The target is a bacterial plasmid stabilization protein, and the binder is a nanobody. Every structure and binding outcome here comes from prediction rather than from measurement.

Target sequence: MRLQWSGKALSDLVRLHEFLAAVNKPAAARVVKSLTAATAGLIANPRIGEKREEFEPGEVRRILVGQYEMRYEIVESTVYVLRLWHTREER

Starting nanobody: QVQLQESGGGSVQPGGSLTLSCAASGYTFRLYNMGWFRQAPGKENEGVAAINPFGDFTTYADSVKGRFTISRDNAKDTVYLRMNSLKPEDTAIYYCASWRPGTLRGKGPDYWGQGTQVTVSS

Structure prediction before any mutation:
């Protein structure tokens, strides 16, 4: 399995980091580390996340990483990270 | 013309409480992150609290967590900082600031208020 980040997912990661780091840089670093570490778990077990059937025929799933949600898609042998946000943020 | 105007500063005894307000005008307030920053004499500016545009995501400096609460009212274009259990080390000029999500990239916030003094002393 390969891992790729969409442009929106990278922008989400930057947005989350900048928001946290404006006030609490250690917390910002820990969150980024947790989100990026969670992608290794997806490579090992891509279907661990909850399937989101509203995106069919695409295989879109979500996982929770602490207080954050990661949406990803499985296409052949690739996991595409699609979006990231805090679970309290508007979706 | 963007304006951020802080109010609610003053002098209190240790253990006291204050609530700061920041009224915004001249831009689309609901699209912006809001934050509170403070600068004590002879010290660098430090972040205190931030709140996202929708108001559902907040973060705090470790030194104020559990004592301070940031909130916003998008109908009134106003952000608040409720400060409880105040300590002498909270003495500073407090500034509100505003930036679009994802735009900080090593730059400071886009807009700043003029500041309001908070003094905590015996």
């Amino acid at each position: 399995m390969r891992l790729q980040w969409s442009g929106k997912a990278l922008s989400d990661l930057v947005r989350l980091h900048e928001f946290l780091a404006a006030v609490n840089k250690p917390a910002a670093a820990r969150v980024v580390k947790s989100l990026t570490a969670a992608t290794a778990g997806l490579i090992a077990n891509p279907r661990i996340g909850e399937k989101r059937e509203e995106f069919e025929p695409g295989e879109v799933r979500r996982i929770l990483v602490g207080q954050y949600e990661m949406r990803y898609e499985i296409v052949e042998s690739t996991v595409y990270v699609l979006r990231l946000w805090h679970t309290r943020e508007e979706r | 013309q963007v304006q951020l105007q802080e109010s609610g500063g003053g002098s209190v005894q240790p253990g006291g409480s204050l609530t700061l307000s920041c009224a915004a005008s001249g831009y689309t307030f609901r699209l912006y992150n809001m934050g509170w920053f403070r600068q004590a004499p002879g010290k660098e500016n430090e972040g205190v609290a931030a709140i996202n545009p929708f108001g559902d995501f907040t973060t705090y400096a470790d030194s104020v967590k559990g004592r301070f609460t940031i909130s916003r009212d998008n109908a009134k274009d106003t952000v608040y900082l409720r400060m409880n259990s105040l300590k002498p080390e909270d003495t500073a000029i407090y500034y509100c600031a505003s930036w679009r999500p994802g735009t900080l990239r090593g730059k400071g916030p886009d807009y700043w208020g003029q500041g309001t003094q908070v003094t905590v002393s015996s």

The site on the target combines a helix, running from Arg15 past Glu18, Phe19, Leu20 and Ala22 to Val23, with the loop residue Asn24, the strand residue His86 and a loop carrying Arg88, Glu89 and Glu90. Nanobody residues are numbered sequentially along the chain, not by an antibody scheme. The starting nanobody is the first working design.

The first variant changes Ile51 to Asn and Thr59 to Val, both in CDR2, and is predicted to bind more tightly. Position 51 only grazes the target's Phe19 either way, while its neighbor Asn52 loosens against that ring. Valine sits where threonine did, against the target's Phe19, Leu20 and Val23, but offers a methyl in place of a hydroxyl. That plausibly suits such a nonpolar patch, although the two mutations cannot be separated. Both enter the working design.

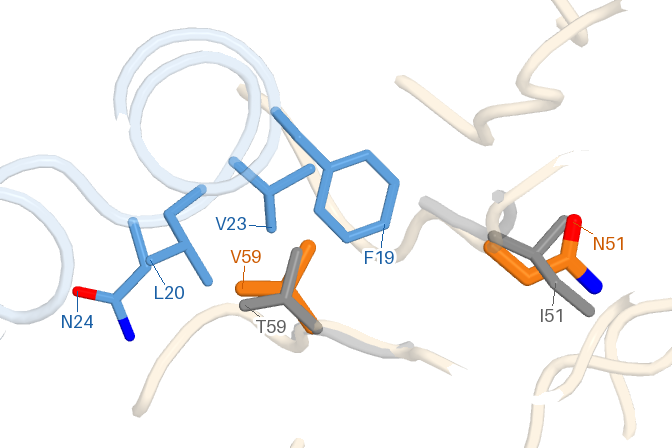
Thr59 to Val and Ile51 to Asn near the target's Phe19, Leu20, Val23 and Asn24, with old side chains gray, new ones orange and target residues blue. Throughout, dashed lines are the polar contacts of just the one model drawn; a bond that most other predictions lack is treated as absent in the text.

In CDR3, Arg105 to Lys with Gly106 to Arg leaves predicted affinity about the same. The backbone hydrogen bond from position 105 to the target's Glu18 disappears, and position 106 makes no lasting contact as either residue. Glu18 instead bonds to the nanobody's Trp99 and the backbone at 102 and 103, which may compensate. The working design stays as it is.

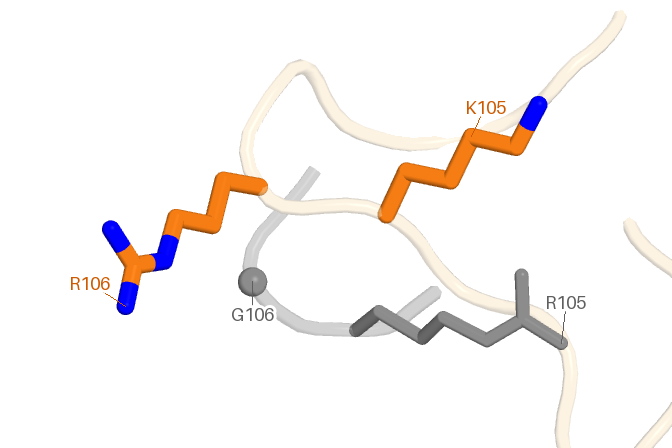
Arg105 to Lys and Gly106 to Arg, with the old binder overlaid on the new pose and no target residue near enough to draw.

With Asn52 to Ile and Val59 to Leu in CDR2, the nanobody is predicted to bind much more weakly, and the pair is dropped. Asn52 had lightly touched the target's Phe19 and Glu89, and Val59 had fitted against the nonpolar patch. The variant has no reliable placement, so its contacts cannot be read. Leucine may be too long for that patch, but the isoleucine could equally be responsible.

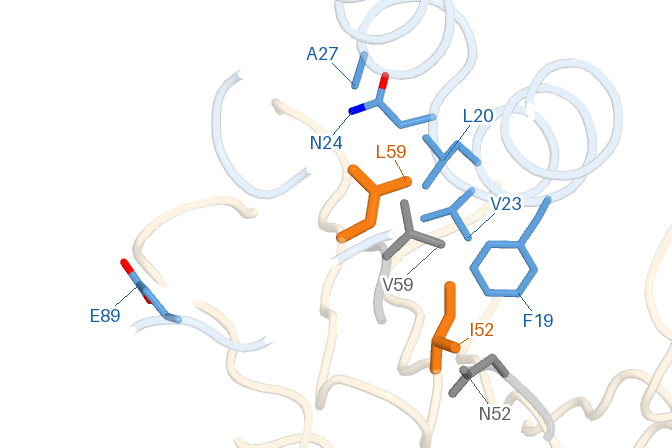
Val59 to Leu and Asn52 to Ile, with the target's Phe19, Leu20, Val23 and Glu89.

Pairing Asp56 to Asn with Phe57 to Tyr, again in CDR2, makes no real difference to predicted affinity. Asparagine keeps aspartate's backbone bond and packing with the target's Arg88, removes a negative charge near Glu90, and bonds to the backbone of Arg88 instead of Glu90. Tyrosine hydrogen-bonds to the target's Tyr68 and retains Phe19 and His86, but gives up phenylalanine's packing against Leu16, Leu20 and Glu89. Gains and losses may cancel, and neither mutation is kept.

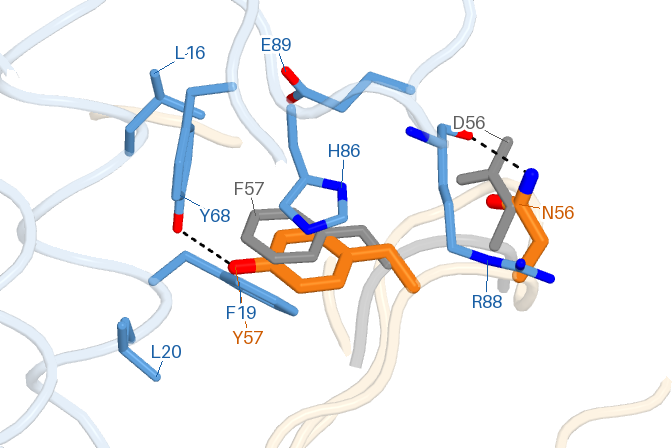
Phe57 to Tyr and Asp56 to Asn among the target's Phe19, Tyr68, His86 and Arg88.

Predicted affinity decreases for Asn52 to Thr with Asp56 to Glu. Threonine rests more firmly on the target's Phe19 than asparagine did. The longer glutamate still lies against Arg88 but loses both of aspartate's hydrogen bonds, and the nanobody's Phe54 comes away from Glu90. A short side chain at 56 may fit this target loop better, and the working design is unchanged.

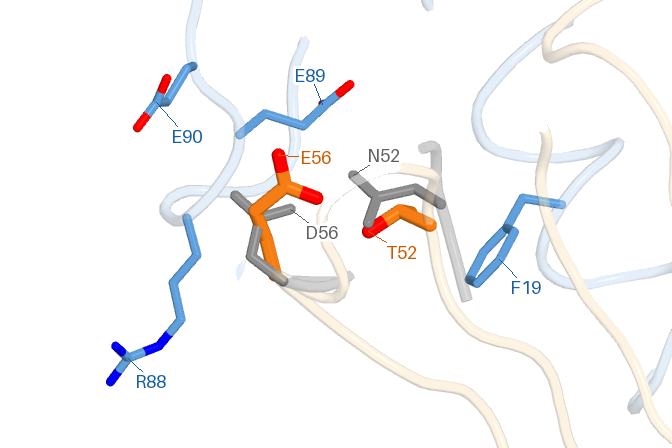
Asp56 to Glu and Asn52 to Thr beside the target's Phe19, Arg88, Glu89 and Glu90.

The next variant, Asn33 to Asp in CDR1 with Gly102 to Pro in CDR3, is predicted to bind far more weakly. Position 33 still meets the target's Phe19, now placing a charge against a nonpolar ring. Proline presses on Arg15, which glycine only brushed, and framework Phe37 gains contact with Ala22. However, the backbone bonds from Asp56 to Arg88 and Leu104 to Glu18 vanish, as does Phe57's contact with Glu89. The disturbance seems to spread across the interface, and the variant is set aside.

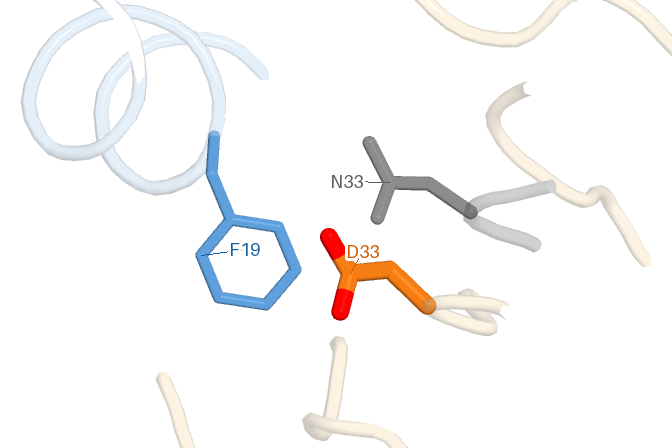
Asn33 to Asp next to the target's Phe19.

Ala50 to Tyr together with Asp56 to His, both in CDR2, sharply decreases predicted affinity and is not retained. Alanine's methyl had sat directly against the target's Phe19, and aspartate had bonded to the Arg88 loop. No dependable complex emerges with the two rings in their place. Crowding at either position is a reasonable guess.

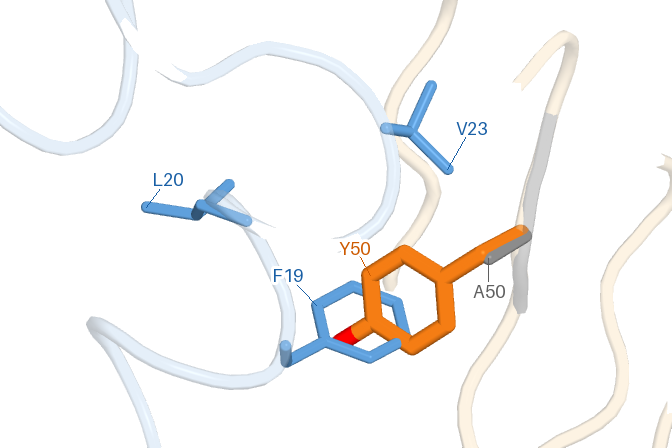
Ala50 to Tyr near the target's Phe19, Leu20 and Val23, with the variant overlaid on the earlier design's pose.

Combining Asp56 to Tyr with Trp99 to Gln in CDR3 also gives a large decrease in predicted affinity. The model again cannot settle on a binding arrangement. Tryptophan had covered the target's Ala22, which a smaller, polar glutamine would probably do poorly, while tyrosine adds bulk beside Arg88. Either could matter, and both are discarded.

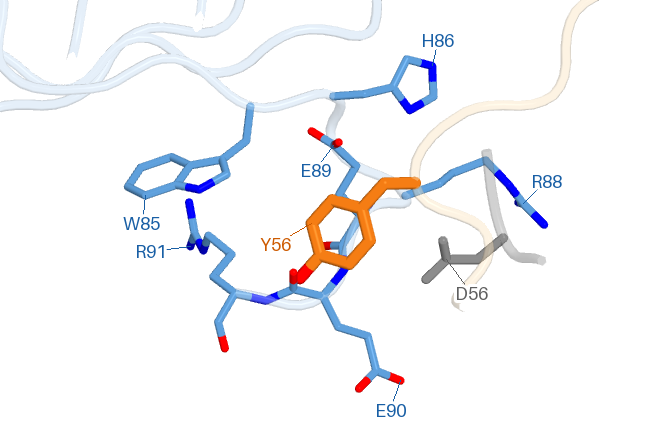
Asp56 to Tyr by the target's His86, Arg88, Glu89 and Glu90, with the variant overlaid on the earlier design's pose.

Phe54 to Arg with Phe57 to Ile, both in CDR2, increases predicted affinity. Arginine preserves phenylalanine's contact with the target's Glu90 and adds a salt bridge to it. Isoleucine keeps Phe19, His86 and Glu89 and picks up Arg88, while letting go of Leu16, Leu20 and Tyr68. Asp56 also loses its backbone bond to Arg88. The charge pairing or the more compact fit at 57 could explain the gain, and both mutations join the working design.

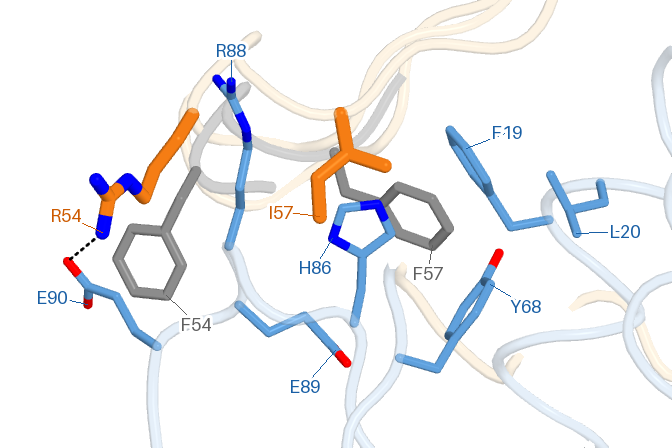
Phe57 to Ile and Phe54 to Arg with the target's Phe19, His86, Arg88, Glu89 and Glu90.

A variant carrying Arg54 to Leu and Asp56 to Ser is predicted to bind more tightly than that new working design. Leucine abandons the salt bridge with the target's Glu90 and only skims Arg88, so the bridge is evidently dispensable here. Where aspartate merely leaned on Arg88, serine makes hydrogen bonds through its own backbone and to the arginine's backbone. A small, neutral, polar residue probably suits this partly acidic loop. Both mutations are carried forward.

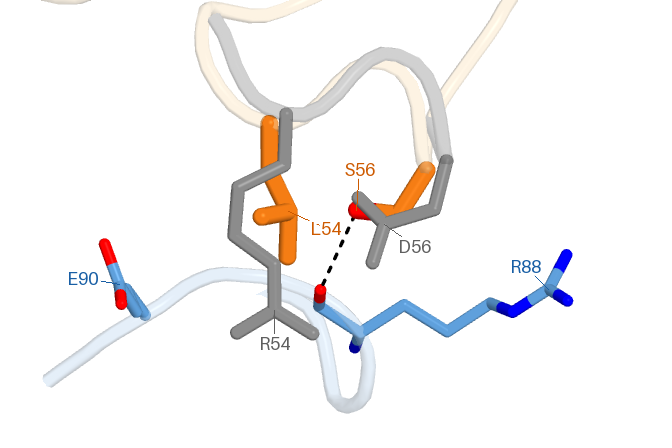
Arg54 to Leu and Asp56 to Ser beside the target's Arg88 and Glu90.

Ile57 to Phe and Val59 to Thr restore two starting residues, and predicted affinity decreases. Phenylalanine regains the target's Leu20 and Tyr68 but loses Arg88, while threonine returns a hydroxyl to the same Phe19, Leu20 and Val23 patch that valine covers. Touching more of the target is thus no guarantee of a better fit. The result supports Ile57 and Val59 as a pair, and they stay.

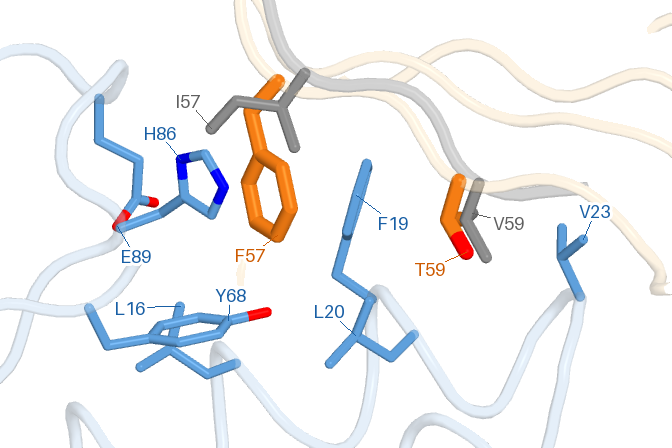
Ile57 to Phe and Val59 to Thr against the target's Phe19, Leu20, Val23, Tyr68 and His86.

Predicted affinity holds steady with Pro53 to Gly in CDR2 and Leu104 to Thr in CDR3. Neither residue at 53 has a persistent contact with the target. Threonine keeps the backbone bond to the target's Glu18 and replaces leucine's packing with another hydrogen bond to it. This looks like an even trade, and the working design does not change.

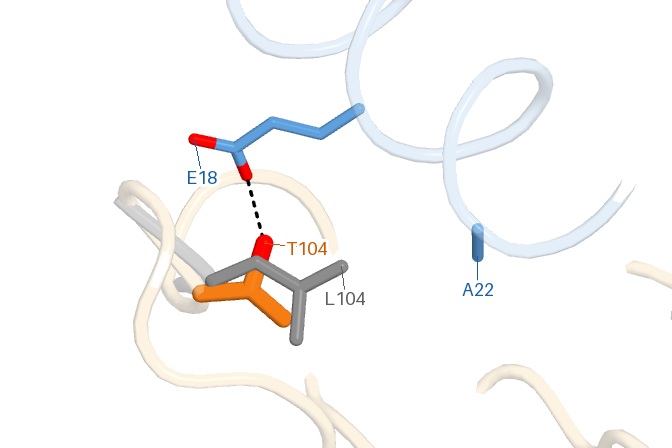
Leu104 to Thr near the target's Glu18 and Ala22.

Leu54 to Val with Leu104 to Ser is predicted to bind about as tightly as the working design, and is not adopted. Valine rests on the target's Glu90 instead of skimming Arg88. Serine behaves like threonine, bonding to Glu18 through both backbone and side chain. The backbone bond, common to all three residues tried at 104, seems more important than the side chain.

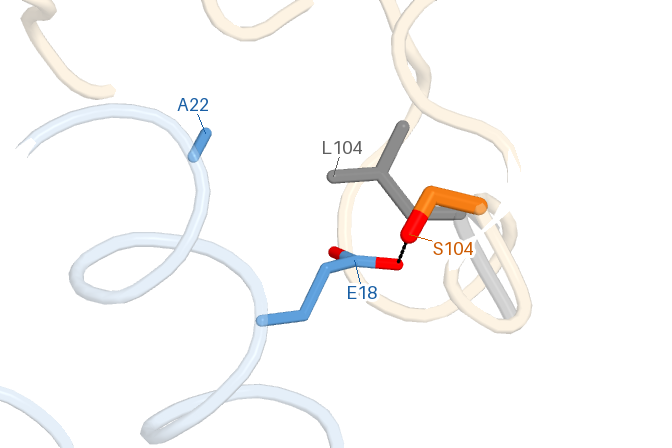
Leu104 to Ser near the target's Glu18 and Ala22.

For Thr103 to Ile with Gly106 to Phe, both in CDR3, predicted affinity decreases steeply. Threonine had only a glancing contact with the target's Glu18, and glycine had no stable one, so lost contacts do not explain the result. The variant finds no trustworthy pose, perhaps because the larger nonpolar residues reshape the loop. It goes no further.

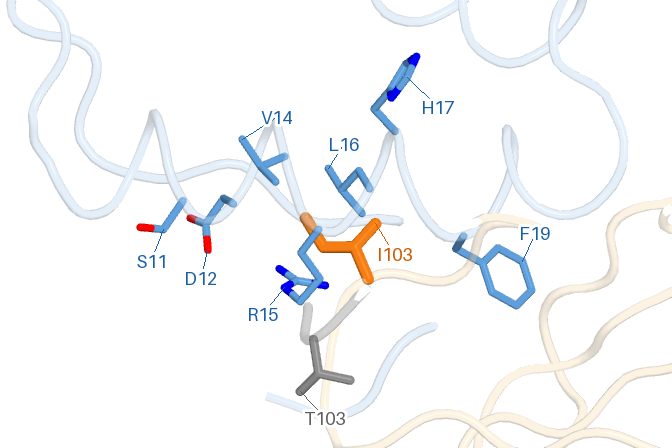
Thr103 to Ile near the target's Val14, Arg15 and His17, with the variant overlaid on the earlier design's pose.

Changing Ala50 to Pro and Asn51 to Thr in CDR2 gives a nanobody predicted to bind much more weakly. Proline adds the target's Val23 to alanine's contact with Phe19, position 51 remains marginal, and Asn52 settles onto Phe19. Yet framework Tyr60 and Asp62 both lose their hydrogen bonds to the target's Asn24, and Trp99 leaves Ala22. The nanobody appears to shift away from the end of the helix, and the mutations are left behind.

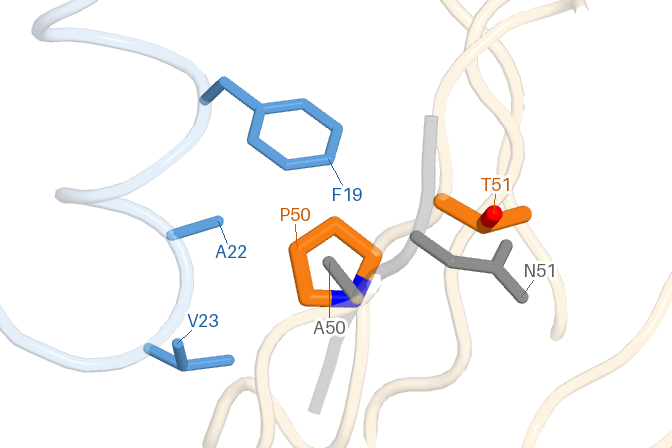
Ala50 to Pro and Asn51 to Thr with the target's Phe19, Ala22 and Val23.

Pro101 to Glu with Gly102 to Trp, in CDR3, decreases predicted affinity. Glutamate maintains proline's packing on the target's Arg15 and forms a salt bridge with it. Tryptophan loses even glycine's faint contacts with Arg15 and Glu18, and Leu104's backbone bond to Glu18 breaks. A change in loop shape may outweigh the new charge pair, so the working design keeps Pro101 and Gly102.

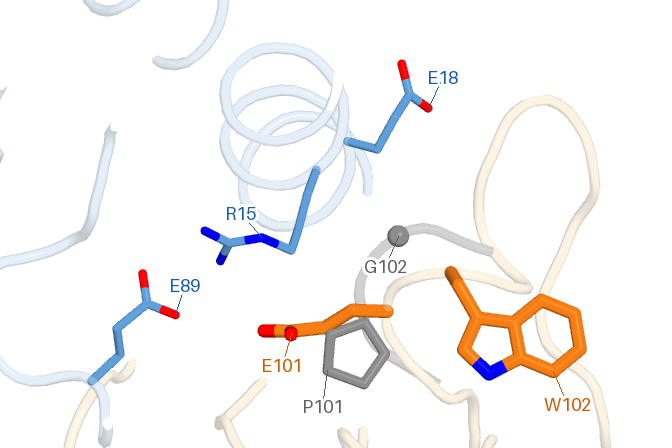
Pro101 to Glu and Gly102 to Trp with the target's Arg15, Glu18 and Glu89.

Asn33 to Tyr in CDR1 with Gly102 to Asp is likewise predicted to bind more weakly and is passed over. Tyrosine lies on the target's Phe19 as asparagine did, and aspartate reaches Arg15 to form a salt bridge. Once more, Leu104 loses its backbone bond to Glu18. This happens with proline, tryptophan and aspartate at 102, suggesting that glycine permits the loop shape this bond needs, though each came with a second mutation.

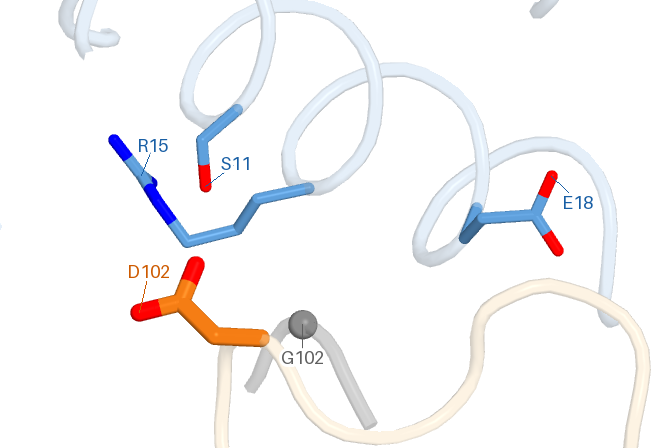
Gly102 to Asp near the target's Ser11, Arg15 and Glu18.

With Ser56 to Tyr in CDR2 and Thr103 to Asp in CDR3, predicted affinity decreases. Tyrosine keeps its own backbone bond to the target's Arg88 and stacks against that residue, but loses serine's bond to the arginine's backbone. Aspartate grazes Glu18 as threonine did, now bringing like charges together. Either change could be costly, and neither is kept.

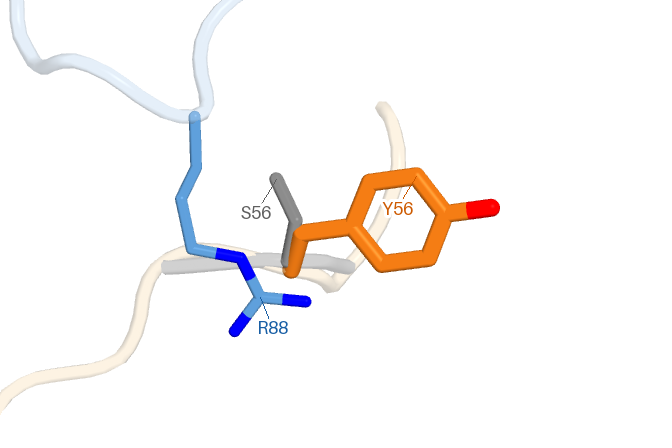
Ser56 to Tyr beside the target's Arg88.

The best design overall is therefore the working design carrying Ile51 to Asn, Phe54 to Leu, Asp56 to Ser, Phe57 to Ile and Thr59 to Val, all in CDR2. It is predicted to bind far more tightly than the starting nanobody, with a confidently modelled interface.

Final nanobody: QVQLQESGGGSVQPGGSLTLSCAASGYTFRLYNMGWFRQAPGKENEGVAANNPLGSITVYADSVKGRFTISRDNAKDTVYLRMNSLKPEDTAIYYCASWRPGTLRGKGPDYWGQGTQVTVSS

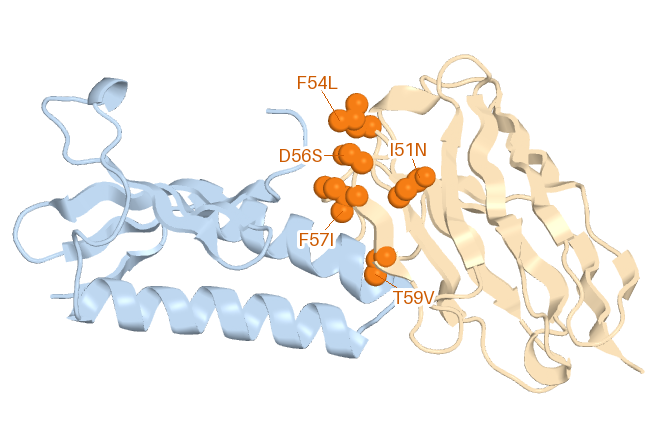
The whole final complex, with the target pale blue, the binder pale orange and the side chains that differ from the start as orange spheres.

The predictions favor compact residues around the target's Phe19: the nanobody's Asn33 and Ala50, isoleucine at 57 reaching toward His86, and valine at 59 covering Leu20 and Val23. At 56 they favor a short, polar side chain, best of all serine in these pairings, that can bond to the Arg88 loop. Along the helix, they favor keeping Trp99 and Phe37 on Ala22, Pro101 on Arg15, and the Tyr60 and Asp62 bonds to Asn24. Glu18 is held by the backbone at 104, where leucine, threonine or serine serves, apparently helped by glycine at 102.

Because mutations came in pairs, the cautions are inferences. The predictions argue against bulk or proline at 50, long or aromatic side chains at 56, leucine at 59, and replacing Asn33, Asn52, Gly102 or Thr103. They also give no reason to pursue a salt bridge to the target's Arg15 or Glu90 at the expense of close fit and backbone hydrogen bonds.